# Shaping a nanobody around a Flavobacterium phenylalanine

A phenylalanine on a β-strand is the landmark of this site, flanked by small polar and aliphatic residues and a tyrosine-bearing loop. The target is a carboxypeptidase-like regulatory domain-containing protein from Flavobacterium sp., and the binder is a nanobody. All structures and binding effects here are computed, and none is measured.

Target: MRFNQFILGLLFTIIGTSVVNAQTIKGIVTDENGQGLAFSNVVDKATSNGVTTDAKGNFEIKVGGFPATLIAKYVGYQNKTIEVTNATEAIVFKLDTNNSLDEVVVTGNRSKVRMY

Starting nanobody: EVQLVESGGGLVQPGGSLRLSCAASGRTFSLDMYGWFRQAPGQEREFVALIYWSSGSTDYSDSAKGRFTISRDNAKNTVYLQMNSLKPEDTGVYFCAAPYYYDGREVYWGQGTQVTVSS

This is the structural model for those sequences.
Amino acid sequence: MRFNQFILGLLFTIIGTSVVNAQTIKGIVTDENGQGLAFSNVVDKATSNGVTTDAKGNFEIKVGGFPATLIAKYVGYQNKTIEVTNATEAIVFKLDTNNSLDEVVVTGNRSKVRMY
Amino acid sequence: EVQLVESGGGLVQPGGSLRLSCAASGRTFSLDMYGWFRQAPGQEREFVALIYWSSGSTDYSDSAKGRFTISRDNAKNTVYLQMNSLKPEDTGVYFCAAPYYYDGREVYWGQGTQVTVSS
């Protein structure tokens, strides 16, 4: 009497569900009084990718990994750099004004506003 | 290259109205967000209003809500700011701005147009 072996091995297909974890840093860019600064730039130093803040100064930026170095820029303000160690922290960029205002508001065709 | 040119500023009495225009030219197909800002002498630029070009969605500062309306004309590649019920506090140079989305590092600014609200 021969034993019939079932060779039906359970085929474990390891289906790696890769959660595409977009490592997203959330934050706000504000002035010294905590007022949101719309149209600020927030740039990931490593990639040069960046985003622009919304009407309330809020931003979300995707980064490739941690630590991530972010630079916030706004016209008439000093740049500020923050190193971010994880995605669970909401980041606050509180910018300081330039002590010497380079922009003088003059009527007429003044094209000073670039690259600051 | 992008150029933004503001017009429509002037002298107006309190309670009056003005319509500002921002004509955009050059490589504007990469721009999606346009804003109006204002600056009084000795003050920092203050956000007034923004519009997303593709969706038409808008947002306003607290001081602008209910009095100012941002809009766009696709055919003219122009953004407008309709300003009603003007107050002396609205006096300043009004700037059009557009962020450069693909790297987030630049904001294009116009030269500004003067708005003066005075009796």

Numbering is sequential along each chain, without an antibody scheme. Mutations are always in the binder, and each design is built on and compared with the best design so far.

## CDR3 and the neighbouring loops

Binder G104, in CDR3, only grazes target N41, V43 and the G50–T52 strand. Would dropping G104H from the panel mean missing a better binder?

Prediction: Yes, it binds better and is carried forward. In a shifted pose, H104 lies against target G50–T52 and hydrogen-bonds to T52, while its backbone takes over binder R105's bond to target N41. The new side chain probably supplies contact that glycine cannot.

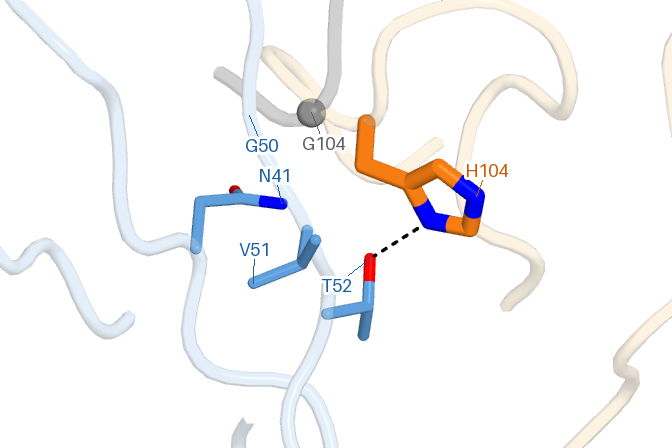
G104H beside target N41, G50, V51 and T52, with the old side chain gray, the new one orange and target residues blue. Throughout, dashed lines are the polar contacts of just the one model drawn; a bond that most other predictions lack is treated as absent in the text.

Binder Y34 in CDR1 brushes target F39, and L50 in CDR2 rests on target F39 and A55. Does Y34W with L50F improve binding?

Prediction: No, it makes binding far worse. No reliable pose emerges. Larger rings may crowd F39, though neither mutation can be blamed alone.

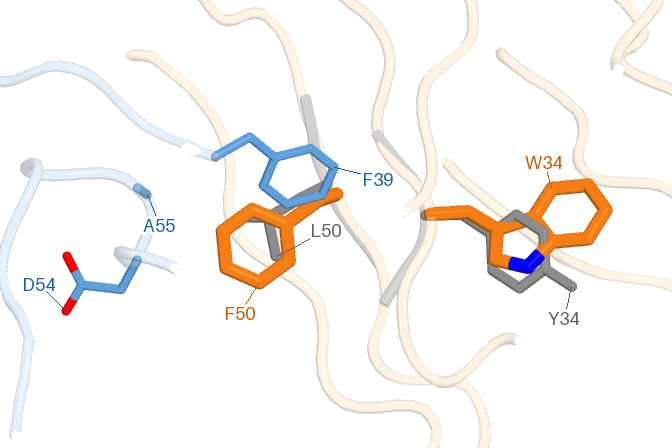
L50F and Y34W with target F39, D54 and A55.

In CDR3, P99 touches target F39 and T52, Y101 has no steady partner, and R105 meets target V43 and S48. Is it true that P99A, Y101K and R105T would leave binding unaffected?

Prediction: No, binding rises, and all three are kept. A99 and T105 still touch target F39/T52 and V43, respectively. The pose shifts: K101 and Y100 bond through their backbones to target T52, and Y102 reaches target V51. H104 trades its packing and T52 bond for backbone pairing with target G50. The loop seems to fit the strand better, but the credit cannot be divided.

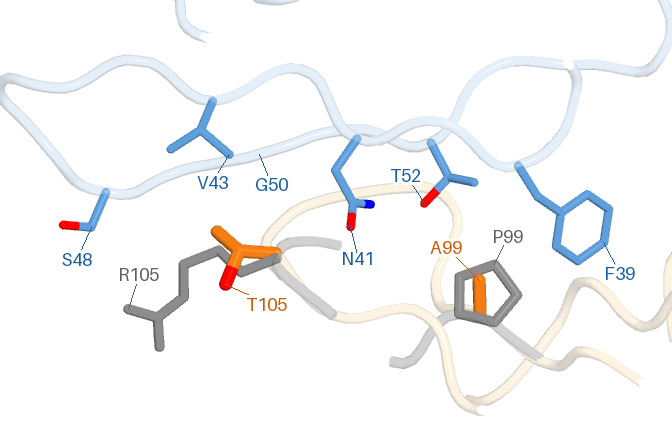
R105T and P99A with target F39, N41, V43, S48, G50 and T52.

Binder M33 in CDR1 covers target F39 and T52, and Y100's backbone bonds to that threonine. Say we engineer in M33L and Y100L: gain, loss, or no real change?

Prediction: A large loss. L33 keeps methionine's partners, but L100 disengages, and the bonds from K101 to target T52 and H104 to target G50 disappear. Either mutation might unsettle the strand pairing.

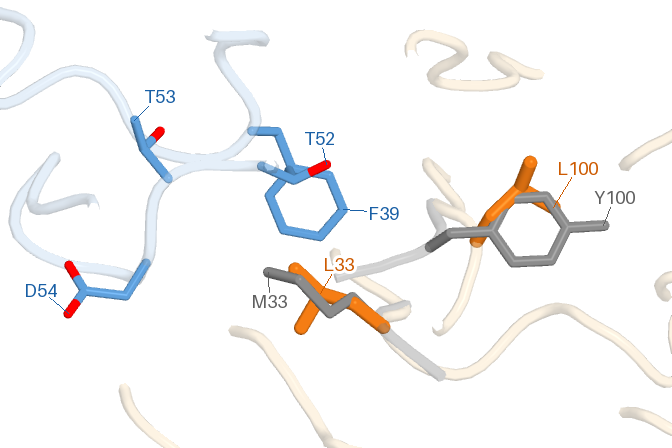
M33L and Y100L with target F39, T52, T53 and D54.

## CDR3 along the target's strands

Binder A98 skims target F39, while T105 leans on target V43. Quick check on A98I with T105I: gain, loss, or wash?

Prediction: A large loss. I98 still hardly reaches F39, and I105 moves onto target G50 and V51, its backbone bonding to N41. The shifted pose loses the Y100 and K101 backbone bonds to target T52, and binder E44 leaves target Y77. Added bulk probably displaces the loop.

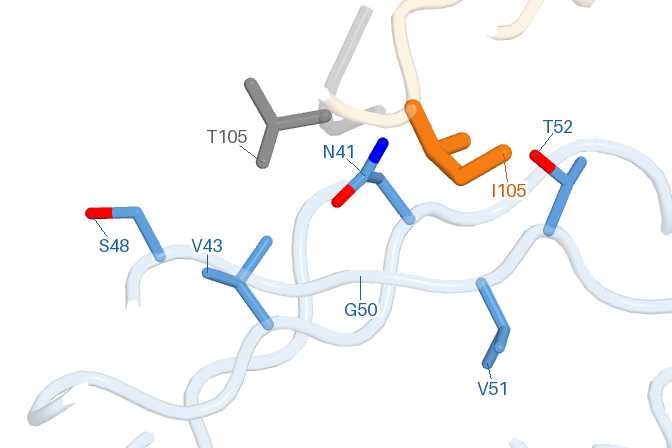
T105I with target N41, V43, S48, G50, V51 and T52.

Binder D103 pairs backbone to backbone with target G50. Would skipping D103N mean missing a better binder?

Prediction: No, it binds about the same and is not adopted. N103 makes the same bond, which needs no side-chain charge.

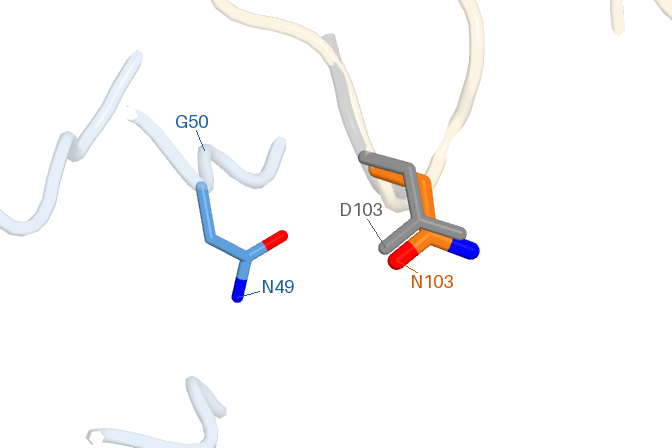
D103N with target N49 and G50.

Binder H104 also pairs with target G50's backbone, and E106 just brushes target N41. Does H104A with E106P improve binding?

Prediction: Yes, and both go forward. A104 gives up the G50 bond and replaces T105 against target V43, while P106 remains at the fringe of N41. Alanine suits valine's nonpolar surface and proline may stiffen the loop, though their effects are not separated. Histidine appears dispensable in this remodelled CDR3.

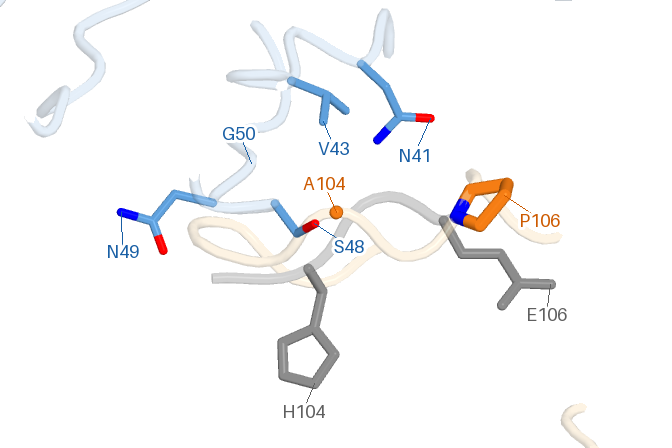
H104A and E106P with target N41, V43, S48, N49 and G50.

The backbones of binder T105 and V107 now bond to target N41, and V107 also touches target F39. Is it true that T105L with V107F would leave binding unaffected?

Prediction: No, binding drops sharply. The complex has no dependable arrangement. Bigger side chains may keep this stretch of backbone from approaching N41.

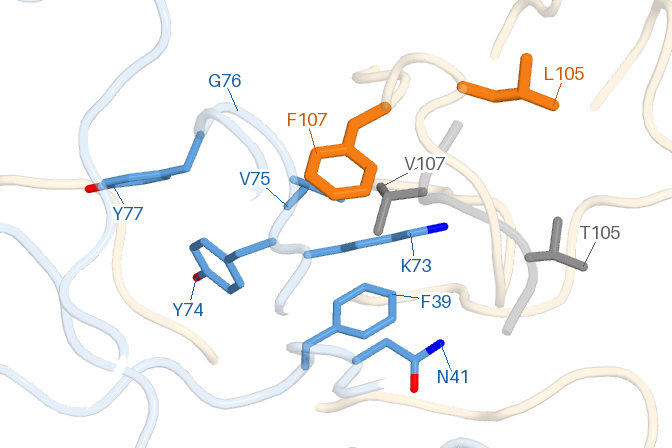
V107F and T105L with target F39, N41 and K73–Y77.

Binder A99 contacts target F39 and T52, K101 bonds to T52's backbone, and T105 bonds to target N41. Say we make A99P, K101R and T105R: gain, loss, or no real change?

Prediction: A large loss. The restored P99 and R105 keep those contacts, but R101 lets go. Y100, Y102 and D103 also lose their hold on target G50–T52. Arginine preserves lysine's charge, so loop shape is the likelier cause, although no single mutation is isolated.

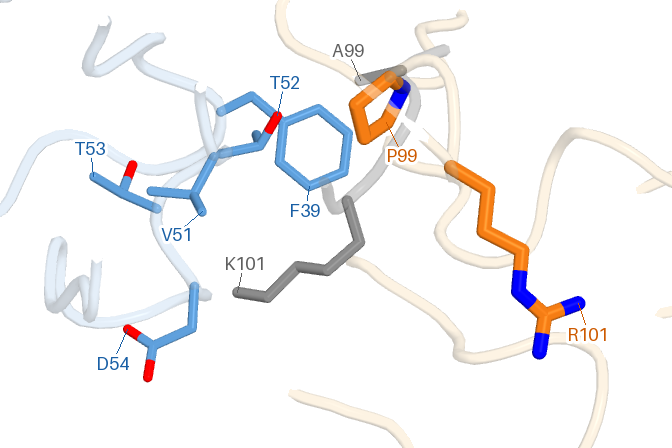
A99P and K101R with target F39 and V51–D54.

Binder D103 still pairs with target G50, now with A104 beside it. Quick check on D103N in this setting: gain, loss, or wash?

Prediction: A wash, so aspartate stays. The backbone bond survives, again suggesting that the negative charge matters little.

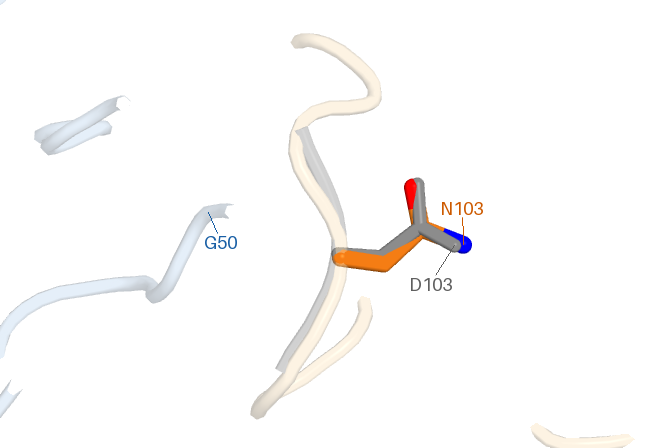
D103N with target G50.

## CDR2 and the CDR3 contacts

Binder L50 meets target F39 and A55, A97 meets F39, and Y102 meets target V51. Would leaving out the combination L50F, A97P and Y102F mean missing a better binder?

Prediction: No, binding declines. F50 and P97 keep their partners, and binder D59 gains a salt bridge to target K56. However, F102 slips off V51 and only skirts target G50, while K101 loses a bond to target T52's backbone. The looser strand contact may outweigh the salt bridge.

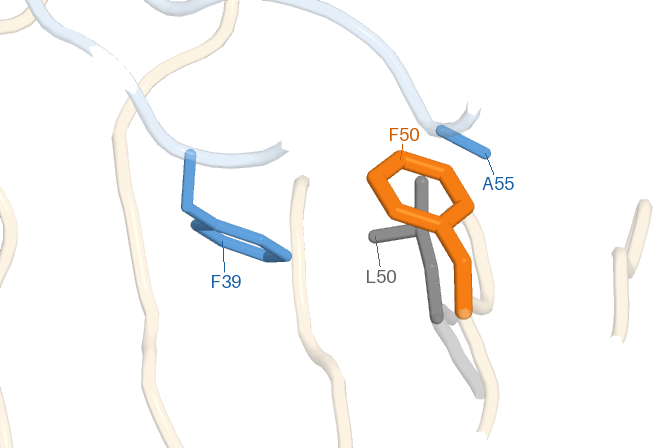
L50F with target F39 and A55.

In CDR2, binder Y52 grazes target D54 and binder D59 touches target A55, while CDR3's D103 pairs with target G50. Do Y52Q, D59G and D103K together improve binding?

Prediction: No, they make it far worse. With no trustworthy pose, the contacts cannot explain why. Tolerance of asparagine at 103 need not extend to a long, positive lysine.

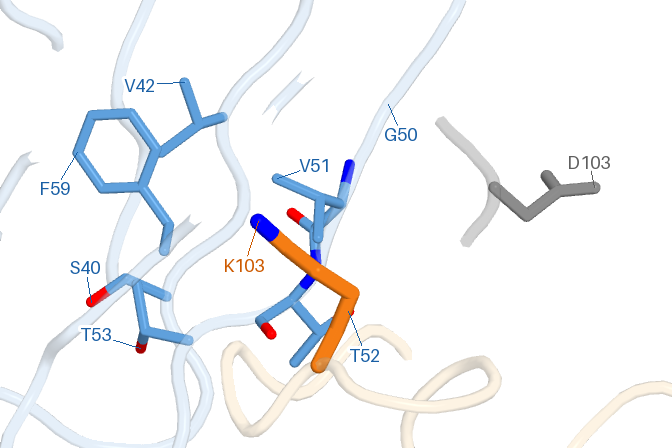
D103K laid onto the earlier design's pose, with target S40, V42, G50–T53 and F59.

## CDR1 and the surface facing F39

Binder G35 in CDR1 lies at the edge of target F39, and Y102 rests against target V51. Is it true that G35I with Y102T would leave binding unaffected?

Prediction: No, binding falls steeply. The model finds no convincing placement. Isoleucine may take up room F39 needs, and threonine offers V51 less surface than tyrosine does.

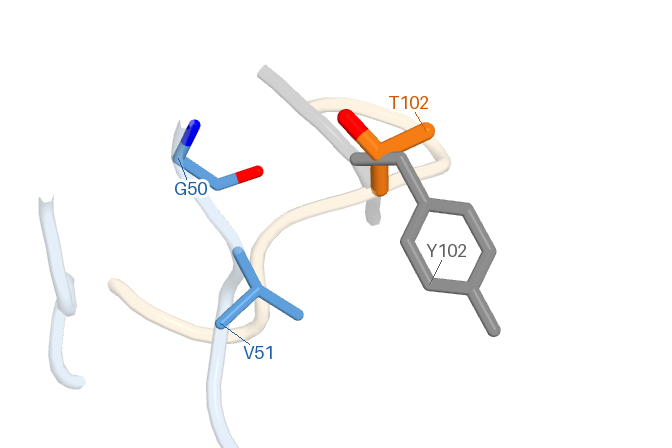
Y102T laid onto the earlier design's pose, with target G50 and V51.

Binder G35 remains close to target F39, and D59 touches target A55. Say we introduce G35Y and D59S: gain, loss, or no real change?

Prediction: A large loss. The pose is again unresolved. Both designs that enlarge G35 fare badly, which suggests crowding, though each carries another mutation.

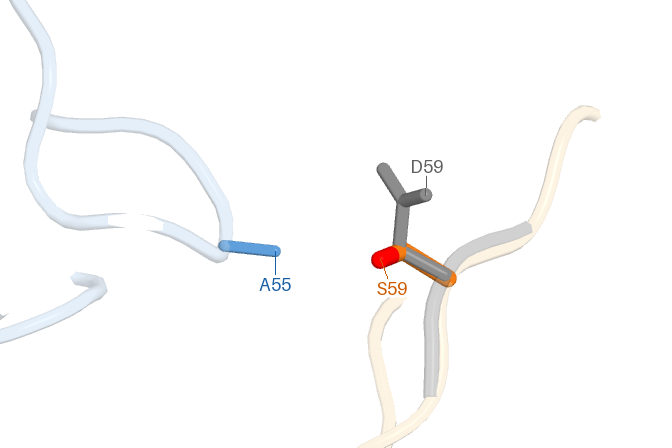
D59S laid onto the earlier design's pose, with target A55.

Binder M33 spans target F39 and T52, while Y34 only brushes F39. Quick check on M33I with Y34F: gain, loss, or wash?

Prediction: A large loss. Both keep their contacts, but binder E44 leaves target Y77 and K101 loses a bond to target T52. These modest changes do not fully explain the drop; a branched side chain may fit less well than flexible methionine.

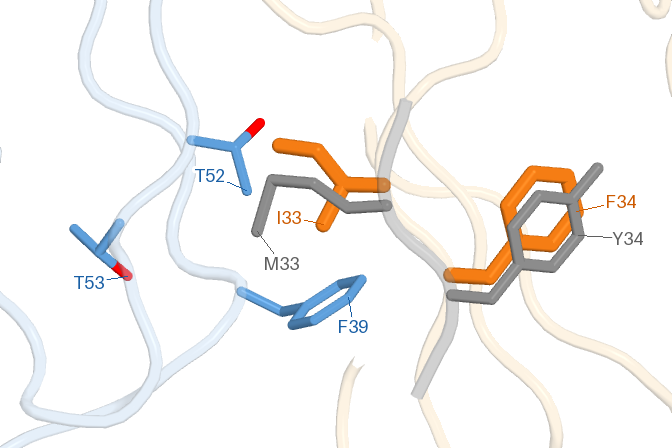
M33I and Y34F with target F39, T52 and T53.

Binder M33 and A97 both border target F39, with M33 also reaching T52. Would dropping M33L with A97W mean missing a better binder?

Prediction: No, binding declines severely. No credible pose remains. The earlier design containing L33 still had one, so crowding by tryptophan is plausible but unproven.

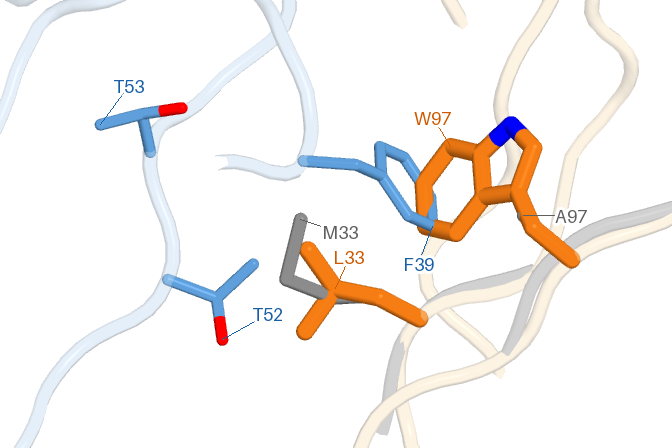
M33L and A97W laid onto the earlier design's pose, with target F39, T52 and T53.

## What this target wants

The best design overall carries P99A, Y101K, G104A, R105T and E106P. It is predicted to bind far better than the start, with a confidently modelled interface.

Final nanobody: EVQLVESGGGLVQPGGSLRLSCAASGRTFSLDMYGWFRQAPGQEREFVALIYWSSGSTDYSDSAKGRFTISRDNAKNTVYLQMNSLKPEDTGVYFCAAAYKYDATPVYWGQGTQVTVSS

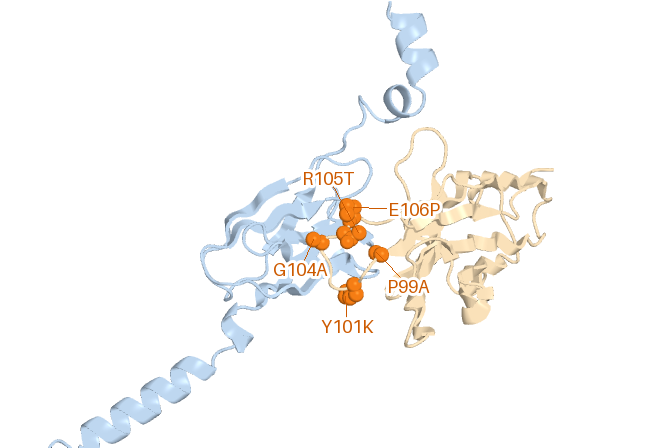
The final complex, with the target pale blue, the binder pale orange and side chains that differ from the start as orange spheres.

Around target F39, the predictions favor a nonpolar pocket with room for the ring: flexible M33, aromatic F37, aliphatic L50 and V107, and small A97 and A99, with G35 left bare. Binder F47 and D59 meet target A38/A55 and A55, respectively, while framework E44, R45 and W109 contact the target's V75–Y77 loop. The framework contacts are never varied, so their preferences are unknown.

Along the strands, the predictions favor a CDR3 that presents its backbone: Y100 and K101 to target T52, D103 to G50, and T105 and V107 to N41. The best-scoring loop sets aromatic Y102 against target V51 and small A104 against V43, with proline at 106. Aspartate and asparagine serve about equally at 103.

The predictions argue against adding bulk around F39, replacing M33 with branched side chains, or gaining contacts at the expense of the G50–T52 pairing. These cautions come from combined mutations, so they apply more firmly to regions than to single positions.